The target is a GIY-YIG domain-containing protein from Vibrio.

Target sequence: MVNPTKTLWSVYFVRTRSDKLYCGITTNVERRFEMHCAGTGAKALRGQGPLVLAWYHPAGDNRSIASKIEYQLKQIHKSRKEALICGKLDLNEALPQEYCELINPQS

Starting minibinder: NSKALRRILRLQERILKVAEEFLETGILKMTKQQIIEMFEEIDDILADIDLSKKDRRRVQRLMNKVLARYDKAEEALANQ

In silico complex, binder last:
């Protein structure tokens, strides 16, 4: 991997067999999703398969920004999470305005 | 849940030590991937247990310190 040393984070939703949504952050969505499917990730997801990686989005270039975004997304109603998944709602619209600059920094 | 709490705190302290030593010496003693996996383990344990308000505050206070140091270390690495 020939990456700069700064690490890009993503926020994501995983959908369970019972139609529940799990929200997490990671630097590699494919790897993290595979861990959840294999039962080596979050215990809340064990035995809840088949799992679906329903959505993901860039969430900043450090862990602190990603954590703030994750916290906000965990607080919103499921219907808004579904709107993100289907594309009716952009992440910028789902977050308080102050967080929008963290995702899309402008000089 | 005292074993789980101790594990969280030990992981937090390990990340903190690595970040602080890097900021002081320029030597990173763990790979970024190892550090990310330690953050992920903390997240997994926290998702599995219920902490008292007191313990939750203790974990959060230490995590704030960890993140402050780690973000600085990551920024310094990016500028090398």

Every structure and effect here is computed, by comparing predicted interfaces, and none is measured.

Trial 1 changes E to K at position 74, in the binder's third helix. Predicted affinity falls sharply. The glutamate hydrogen bonds to T7 in a target loop, whereas the lysine variant has no reliable placement on the target. Losing a hydrogen bond acceptor and reversing the charge may both contribute.

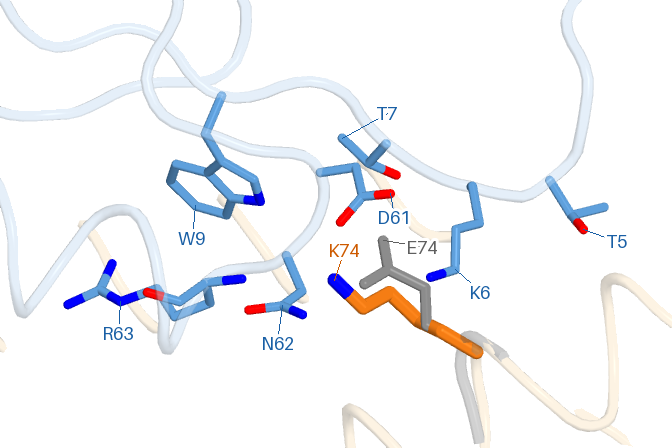
E to K at position 74, overlaid on the earlier pose near target T7, with the old side chain gray, the new one orange and target residues blue. Dashes in these pictures mark polar contacts in a single prediction; the text counts only contacts that most of the models share.

Trial 2 makes two replacements in the second helix, E to Y at position 40 and D to Q at position 44. The predicted effect is strongly negative. Binder E40 hydrogen bonds to target T26 and forms a salt bridge with R31, while D44 pairs with target R32. Without these acids, no convincing complex emerges. The neighboring arginines probably need negative partners, though the two replacements cannot be judged separately.

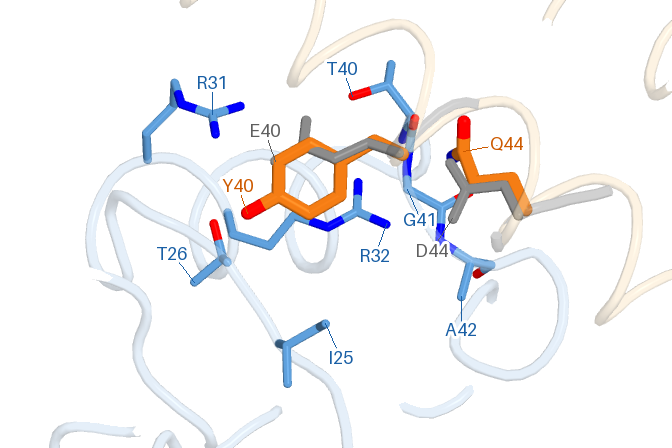
E to Y at position 40 and D to Q at position 44, overlaid on the earlier pose near target T26, R31 and R32.

Trial 3 combines Q to P at position 33 with D to Y at position 48, and the variant is predicted to bind far more weakly. In the binder's second helix, Q33 only grazes target R31, and D48 rests against target K43. The new pose is too uncertain to read. Proline may disturb the helix, and tyrosine removes a negative charge beside a lysine.

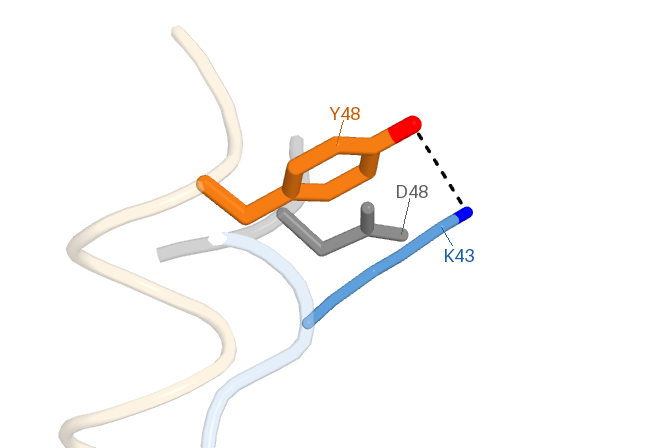
D to Y at position 48, with target K43.

Trial 4 brings F to L at position 39 and E to D at position 75. Predicted affinity drops steeply. F39, in the second helix, lies against target R63, while E75 in the third has no lasting contact. Aromatic rings stack well on arginine, which makes the lost ring the likelier cause, but the variant has no dependable pose in which to check this.

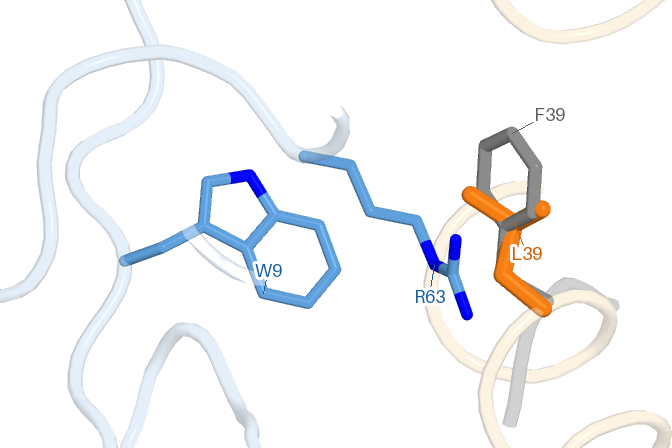
F to L at position 39, with target W9 and R63.

In trial 5, the replacement is K to R at position 32, in the second helix. The predicted effect is negative. The lysine hydrogen bonds to target T7 and the backbone of T5, but arginine merely brushes them, and the bond from binder E74 to T7 also disappears. The charge is unchanged, so this loop seems to favor lysine's compact tip over arginine's broad, flat one.

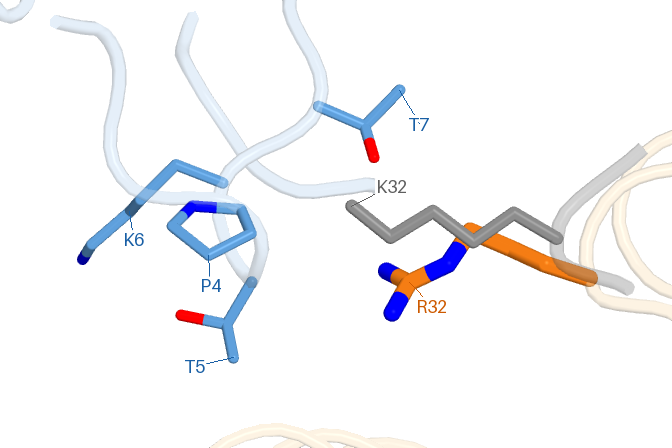
K to R at position 32, with target T5 and T7.

Trial 6 pairs K to R at position 32 with D to W at position 43. This variant is predicted to bind much more weakly, and its position on the target is unresolved. Binder D43, in the second helix, forms a salt bridge with target R63 that bulky, neutral tryptophan cannot make. The decline exceeds that of the arginine alone, suggesting that the change at 43 adds harm of its own.

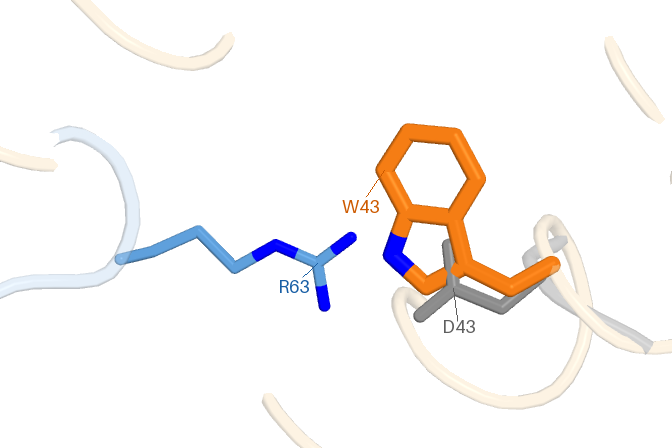
D to W at position 43, overlaid on the earlier pose beside target R63.

Trial 7 changes Q to E at position 33, I to V at position 36 and D to E at position 48, all in the second helix. Predicted affinity is essentially unchanged. E33 gains a salt bridge with target R31, V36 touches W9 as well as T27, and E48 keeps the contact with K43. These similar side chains are tolerated together, but the added contacts bring no net benefit. The starting sequence remains the working design.

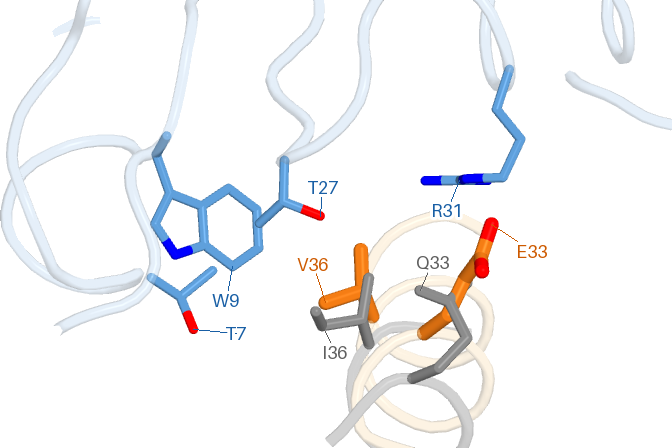
I to V at position 36 and Q to E at position 33, with target W9, T27 and R31.

Trial 8 changes M to A at position 38 and A to E at position 47, also in the second helix. The predicted effect is positive. Neither original residue holds a steady contact, nor does A38. E47, however, packs against and hydrogen bonds to target Y22, and forms a salt bridge with target K74. The binder shifts, bringing its Q60, M63 and N64 against target R63 while its E74 lets go of T7. The glutamate's reach and charge plausibly explain the gain, although it is not tested alone. Both replacements enter the working design.

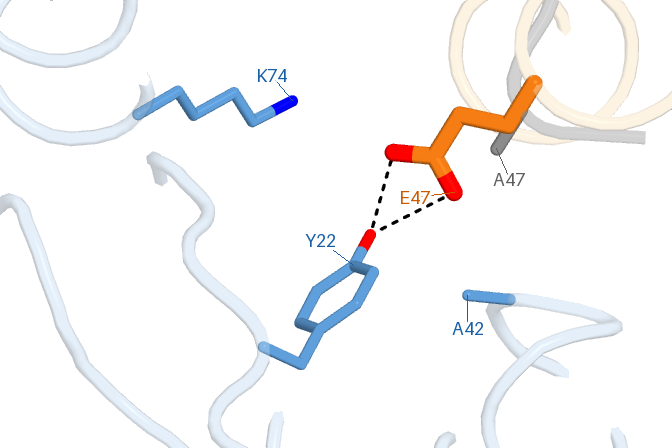
A to E at position 47, with target Y22, A42 and K74.

Trial 9 changes E to L at position 37, and predicted affinity rises. From the second helix, the glutamate hardly reaches target R31, whereas leucine packs against it. Arginine has a hydrocarbon stem as well as a charged tip, so a nonpolar neighbor can suit it. The working design takes on L37.

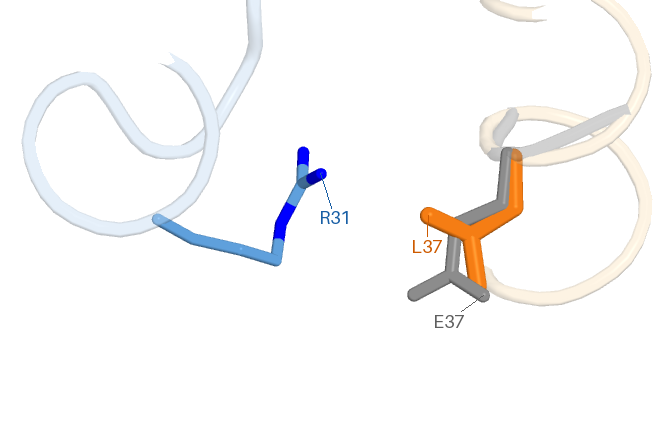
E to L at position 37, with target R31.

Trial 10 follows with L to D at position 37. The binder is predicted to bind more weakly. Aspartate does form a salt bridge with target R31, but binder I36 loses its packing on T27 and E47 loses its hydrogen bond to Y22. The new charge pair apparently cannot make up for the packing and bonding given up, and leucine stays.

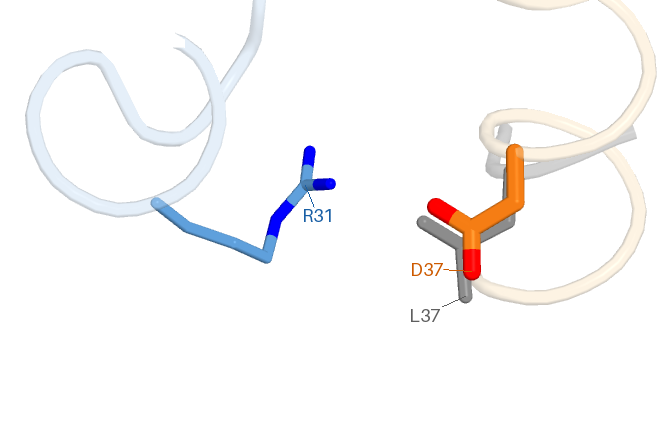
L to D at position 37, with target R31.

Trial 11 combines I to K at position 36, D to G at position 43 and L to F at position 67. The predicted effect is heavily negative, with no credible pose. In the working design, I36 sits against target W9 and T27, while D43 and the third helix's L67 both meet target R63. Putting a charge into a packing site, deleting a salt bridge with a helix-weakening glycine, or adding bulk could each be responsible.

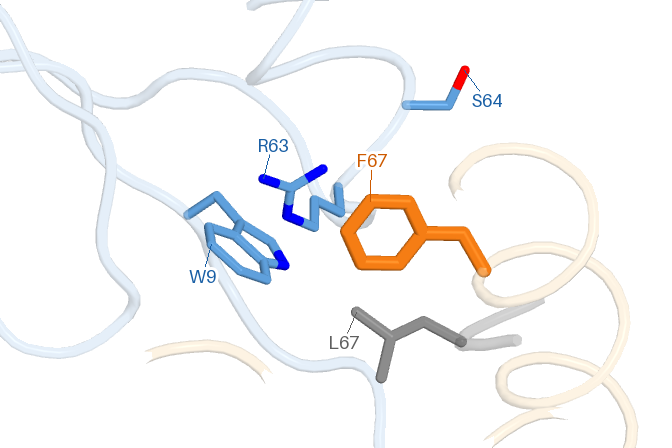
L to F at position 67, overlaid on the earlier pose near target W9, R63 and S64.

With trial 12, L to E at position 67, the design is predicted to bind more tightly. Leucine only packs against target R63. Glutamate keeps that packing and adds a salt bridge to it, plus a hydrogen bond to target S67. As the binder shifts, its F39 settles against R63, and its D71 engages N62 and the R63 backbone. The links from binder I36 to W9, E47's hydrogen bond to Y22 and D48's salt bridge to K43 are lost. Serving both the stem and the charge of R63 seems to outweigh those losses, and E67 joins the working design.

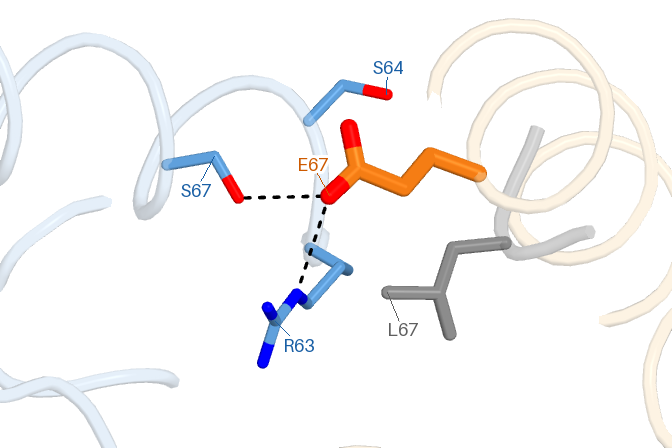
L to E at position 67, with the earlier binder overlaid on the new pose near target R63, S64 and S67.

Trial 13 changes E to L at position 13, M to Q at position 63 and R to K at position 69. Predicted affinity rises. Position 13 in the first helix and position 69 in the third have no steady target contact before or after, and binder position 63 only skims target R63 either way. Elsewhere, binder E47 regains its hydrogen bond to Y22, D48 recovers its salt bridge with K43, and D71 packs against R63. The effect looks indirect and cannot be assigned to one replacement. All three are carried forward.

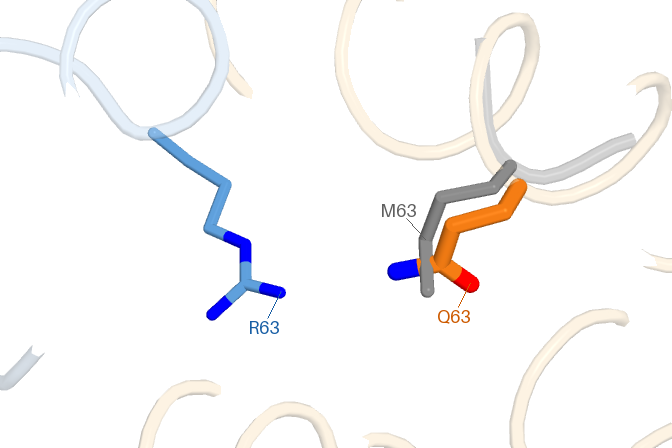
M to Q at position 63, with target R63.

Trial 14 changes Q to E at position 63, in the third helix, and the predicted effect is negative. A faint contact with target R63 becomes a salt bridge, yet binder D71 stops packing against that arginine and E47 loses its hydrogen bond to Y22. With binder D43 and E67 already paired to R63, another acid may just compete with them. Glutamine is retained.

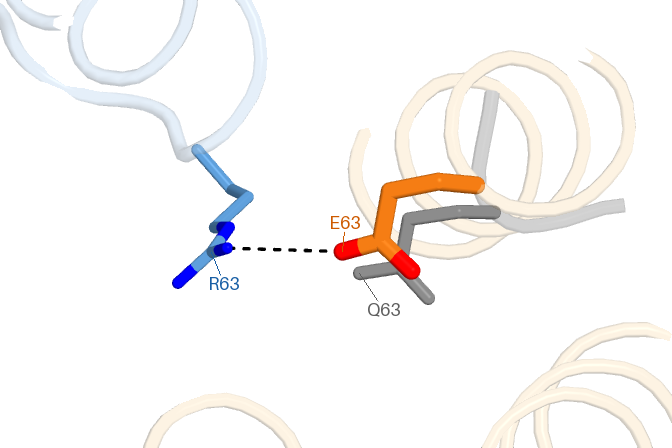
Q to E at position 63, with target R63.

In trial 15, E to H at position 40, predicted affinity plunges. The glutamate bonds to target T26, pairs with R31 and packs against R32, but the histidine variant finds no trustworthy pose. A shorter, mostly neutral ring is probably a poor substitute beside two arginines. As a lone replacement, it shows how much the predicted complex depends on E40.

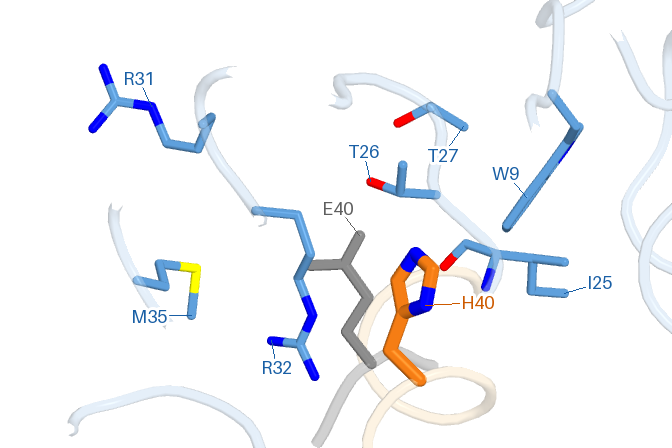
E to H at position 40, with target T26, R31 and R32.

Trial 16 introduces L to Y at position 37, D to W at position 44 and E to Y at position 67. The variant is predicted to bind far more weakly. Y37 packs against target R31, which L37 by now only grazes, and hydrogen bonds to N28. W44 lies against target R32 and M35, and Y67 hydrogen bonds to R63. However, the salt bridges to R32 and R63 from positions 44 and 67 are gone. The binder also shifts, losing its K32 bond to the T5 backbone and its F39 packing on R63. The aromatic contacts seem a poor trade for the charge pairs.

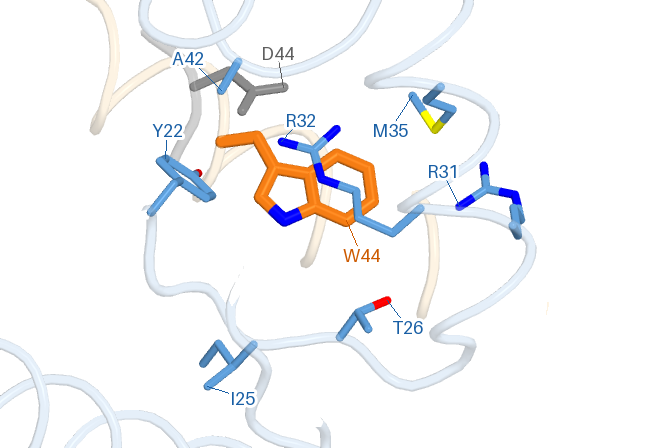
D to W at position 44, with target R32, M35 and A42.

Trial 17 changes L to E at position 37, E to D at position 67 and A to V at position 73. The predicted effect is strongly negative. Position 37 still makes only glancing contact with target R31, and position 73, in the third helix, holds no steady contact. D67 keeps the salt bridge with target R63 but loses the packing and the hydrogen bond to S67. Binder D71 loosens from R63, E47 loses its bond to Y22, and D43 ends up near the like-charged target E70. Aspartate may be too short here, though position 37 also gives up the leucine favored earlier.

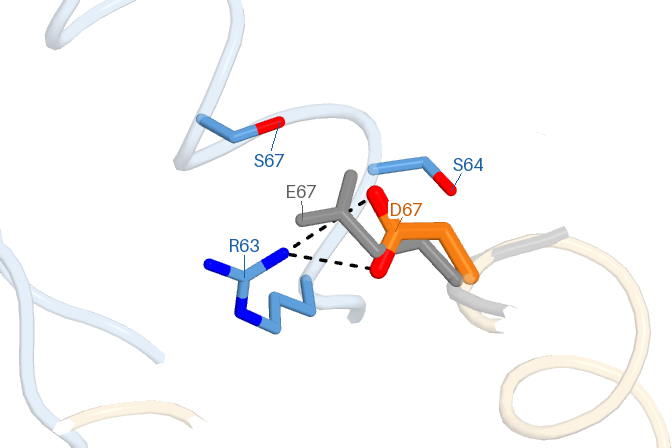
E to D at position 67, with target R63, S64 and S67.

Trial 18 combines Q to H at position 33, I to L at position 36 and E to K at position 67. Predicted affinity falls a long way, and the binder's placement becomes uncertain. Q33 has only a slight contact with target R31 to lose, and I36 packs against T27. The likeliest cause is lysine replacing an acid beside the positive target R63, but the other replacements may contribute.

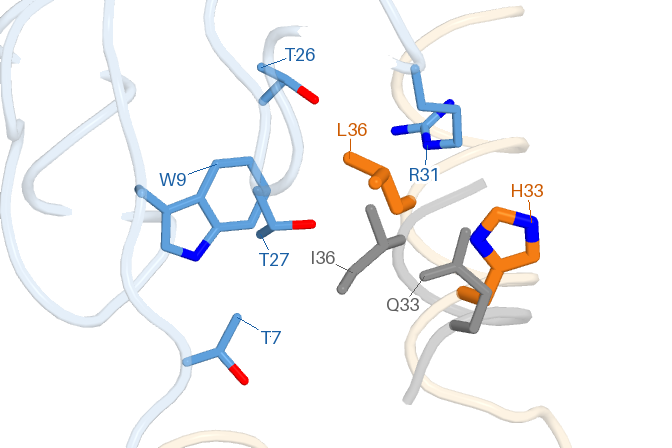
I to L at position 36 and Q to H at position 33, with target T27 and R31.

Trial 19 changes E to Q at position 40 and E to D at position 67. The variant is predicted to bind much more weakly and has no well-defined pose. Glutamine matches glutamate's size but cannot form its salt bridge with target R31, and aspartate shortens the reach toward target R63 and S67. Both explanations agree with earlier trials, though this pair cannot separate them.

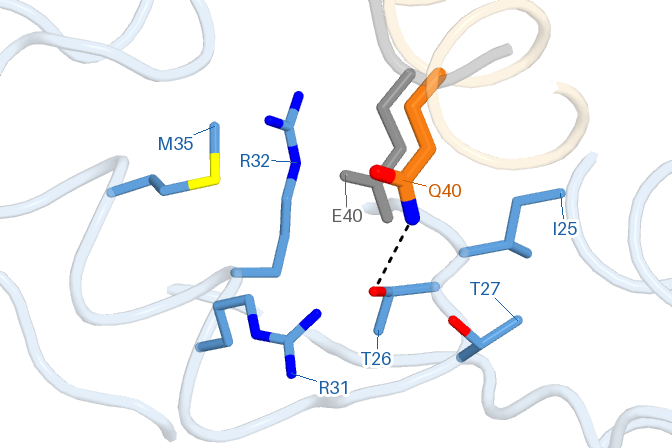
E to Q at position 40, with target T26, R31 and R32.

The best design overall is the working design from trial 13, with a confidently modelled interface and far tighter predicted binding than the start. It carries E to L at positions 13 and 37, M to A at 38, A to E at 47, M to Q at 63, L to E at 67 and R to K at 69.

Final sequence: NSKALRRILRLQLRILKVAEEFLETGILKMTKQQIILAFEEIDDILEDIDLSKKDRRRVQRLQNKVEAKYDKAEEALANQ

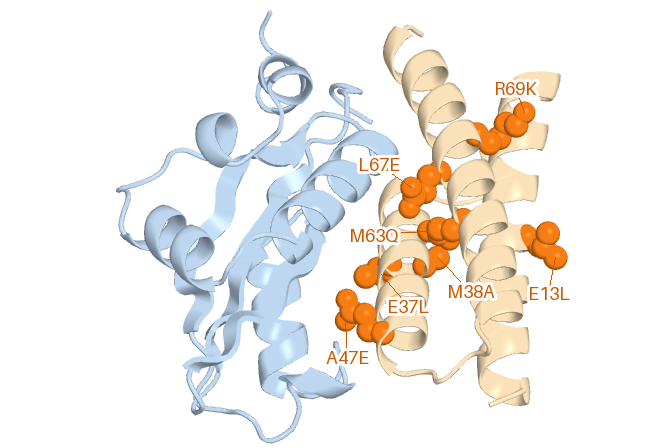
The final complex, with the target pale blue, the binder pale orange and side chains that differ from the start as orange spheres.

Against this target, the predictions favor well-placed acids on the binder's second and third helices. E40 and D44 meet target R31 and R32, while D43 and E67 meet target R63, with glutamate's length apparently useful at 67. Binder E47 reaches target Y22 and K74, despite lying near target E70, and an acid at 48 faces K43. Binder D71 holds the target's N62 to S64 stretch, and binder K32 and E74 hydrogen bond to the loop containing T5 and T7. For packing, the favored choices are phenylalanine at 39, isoleucine or perhaps valine at 36, and leucine at 37.

The predictions argue against swapping the central acids for neutral, aromatic or positive residues, and against arginine at 32 or lysine at 74. They also discourage adding acids wherever an arginine is within reach: at binder positions 37 and 63, a new salt bridge comes with lost contacts elsewhere and weaker predicted binding.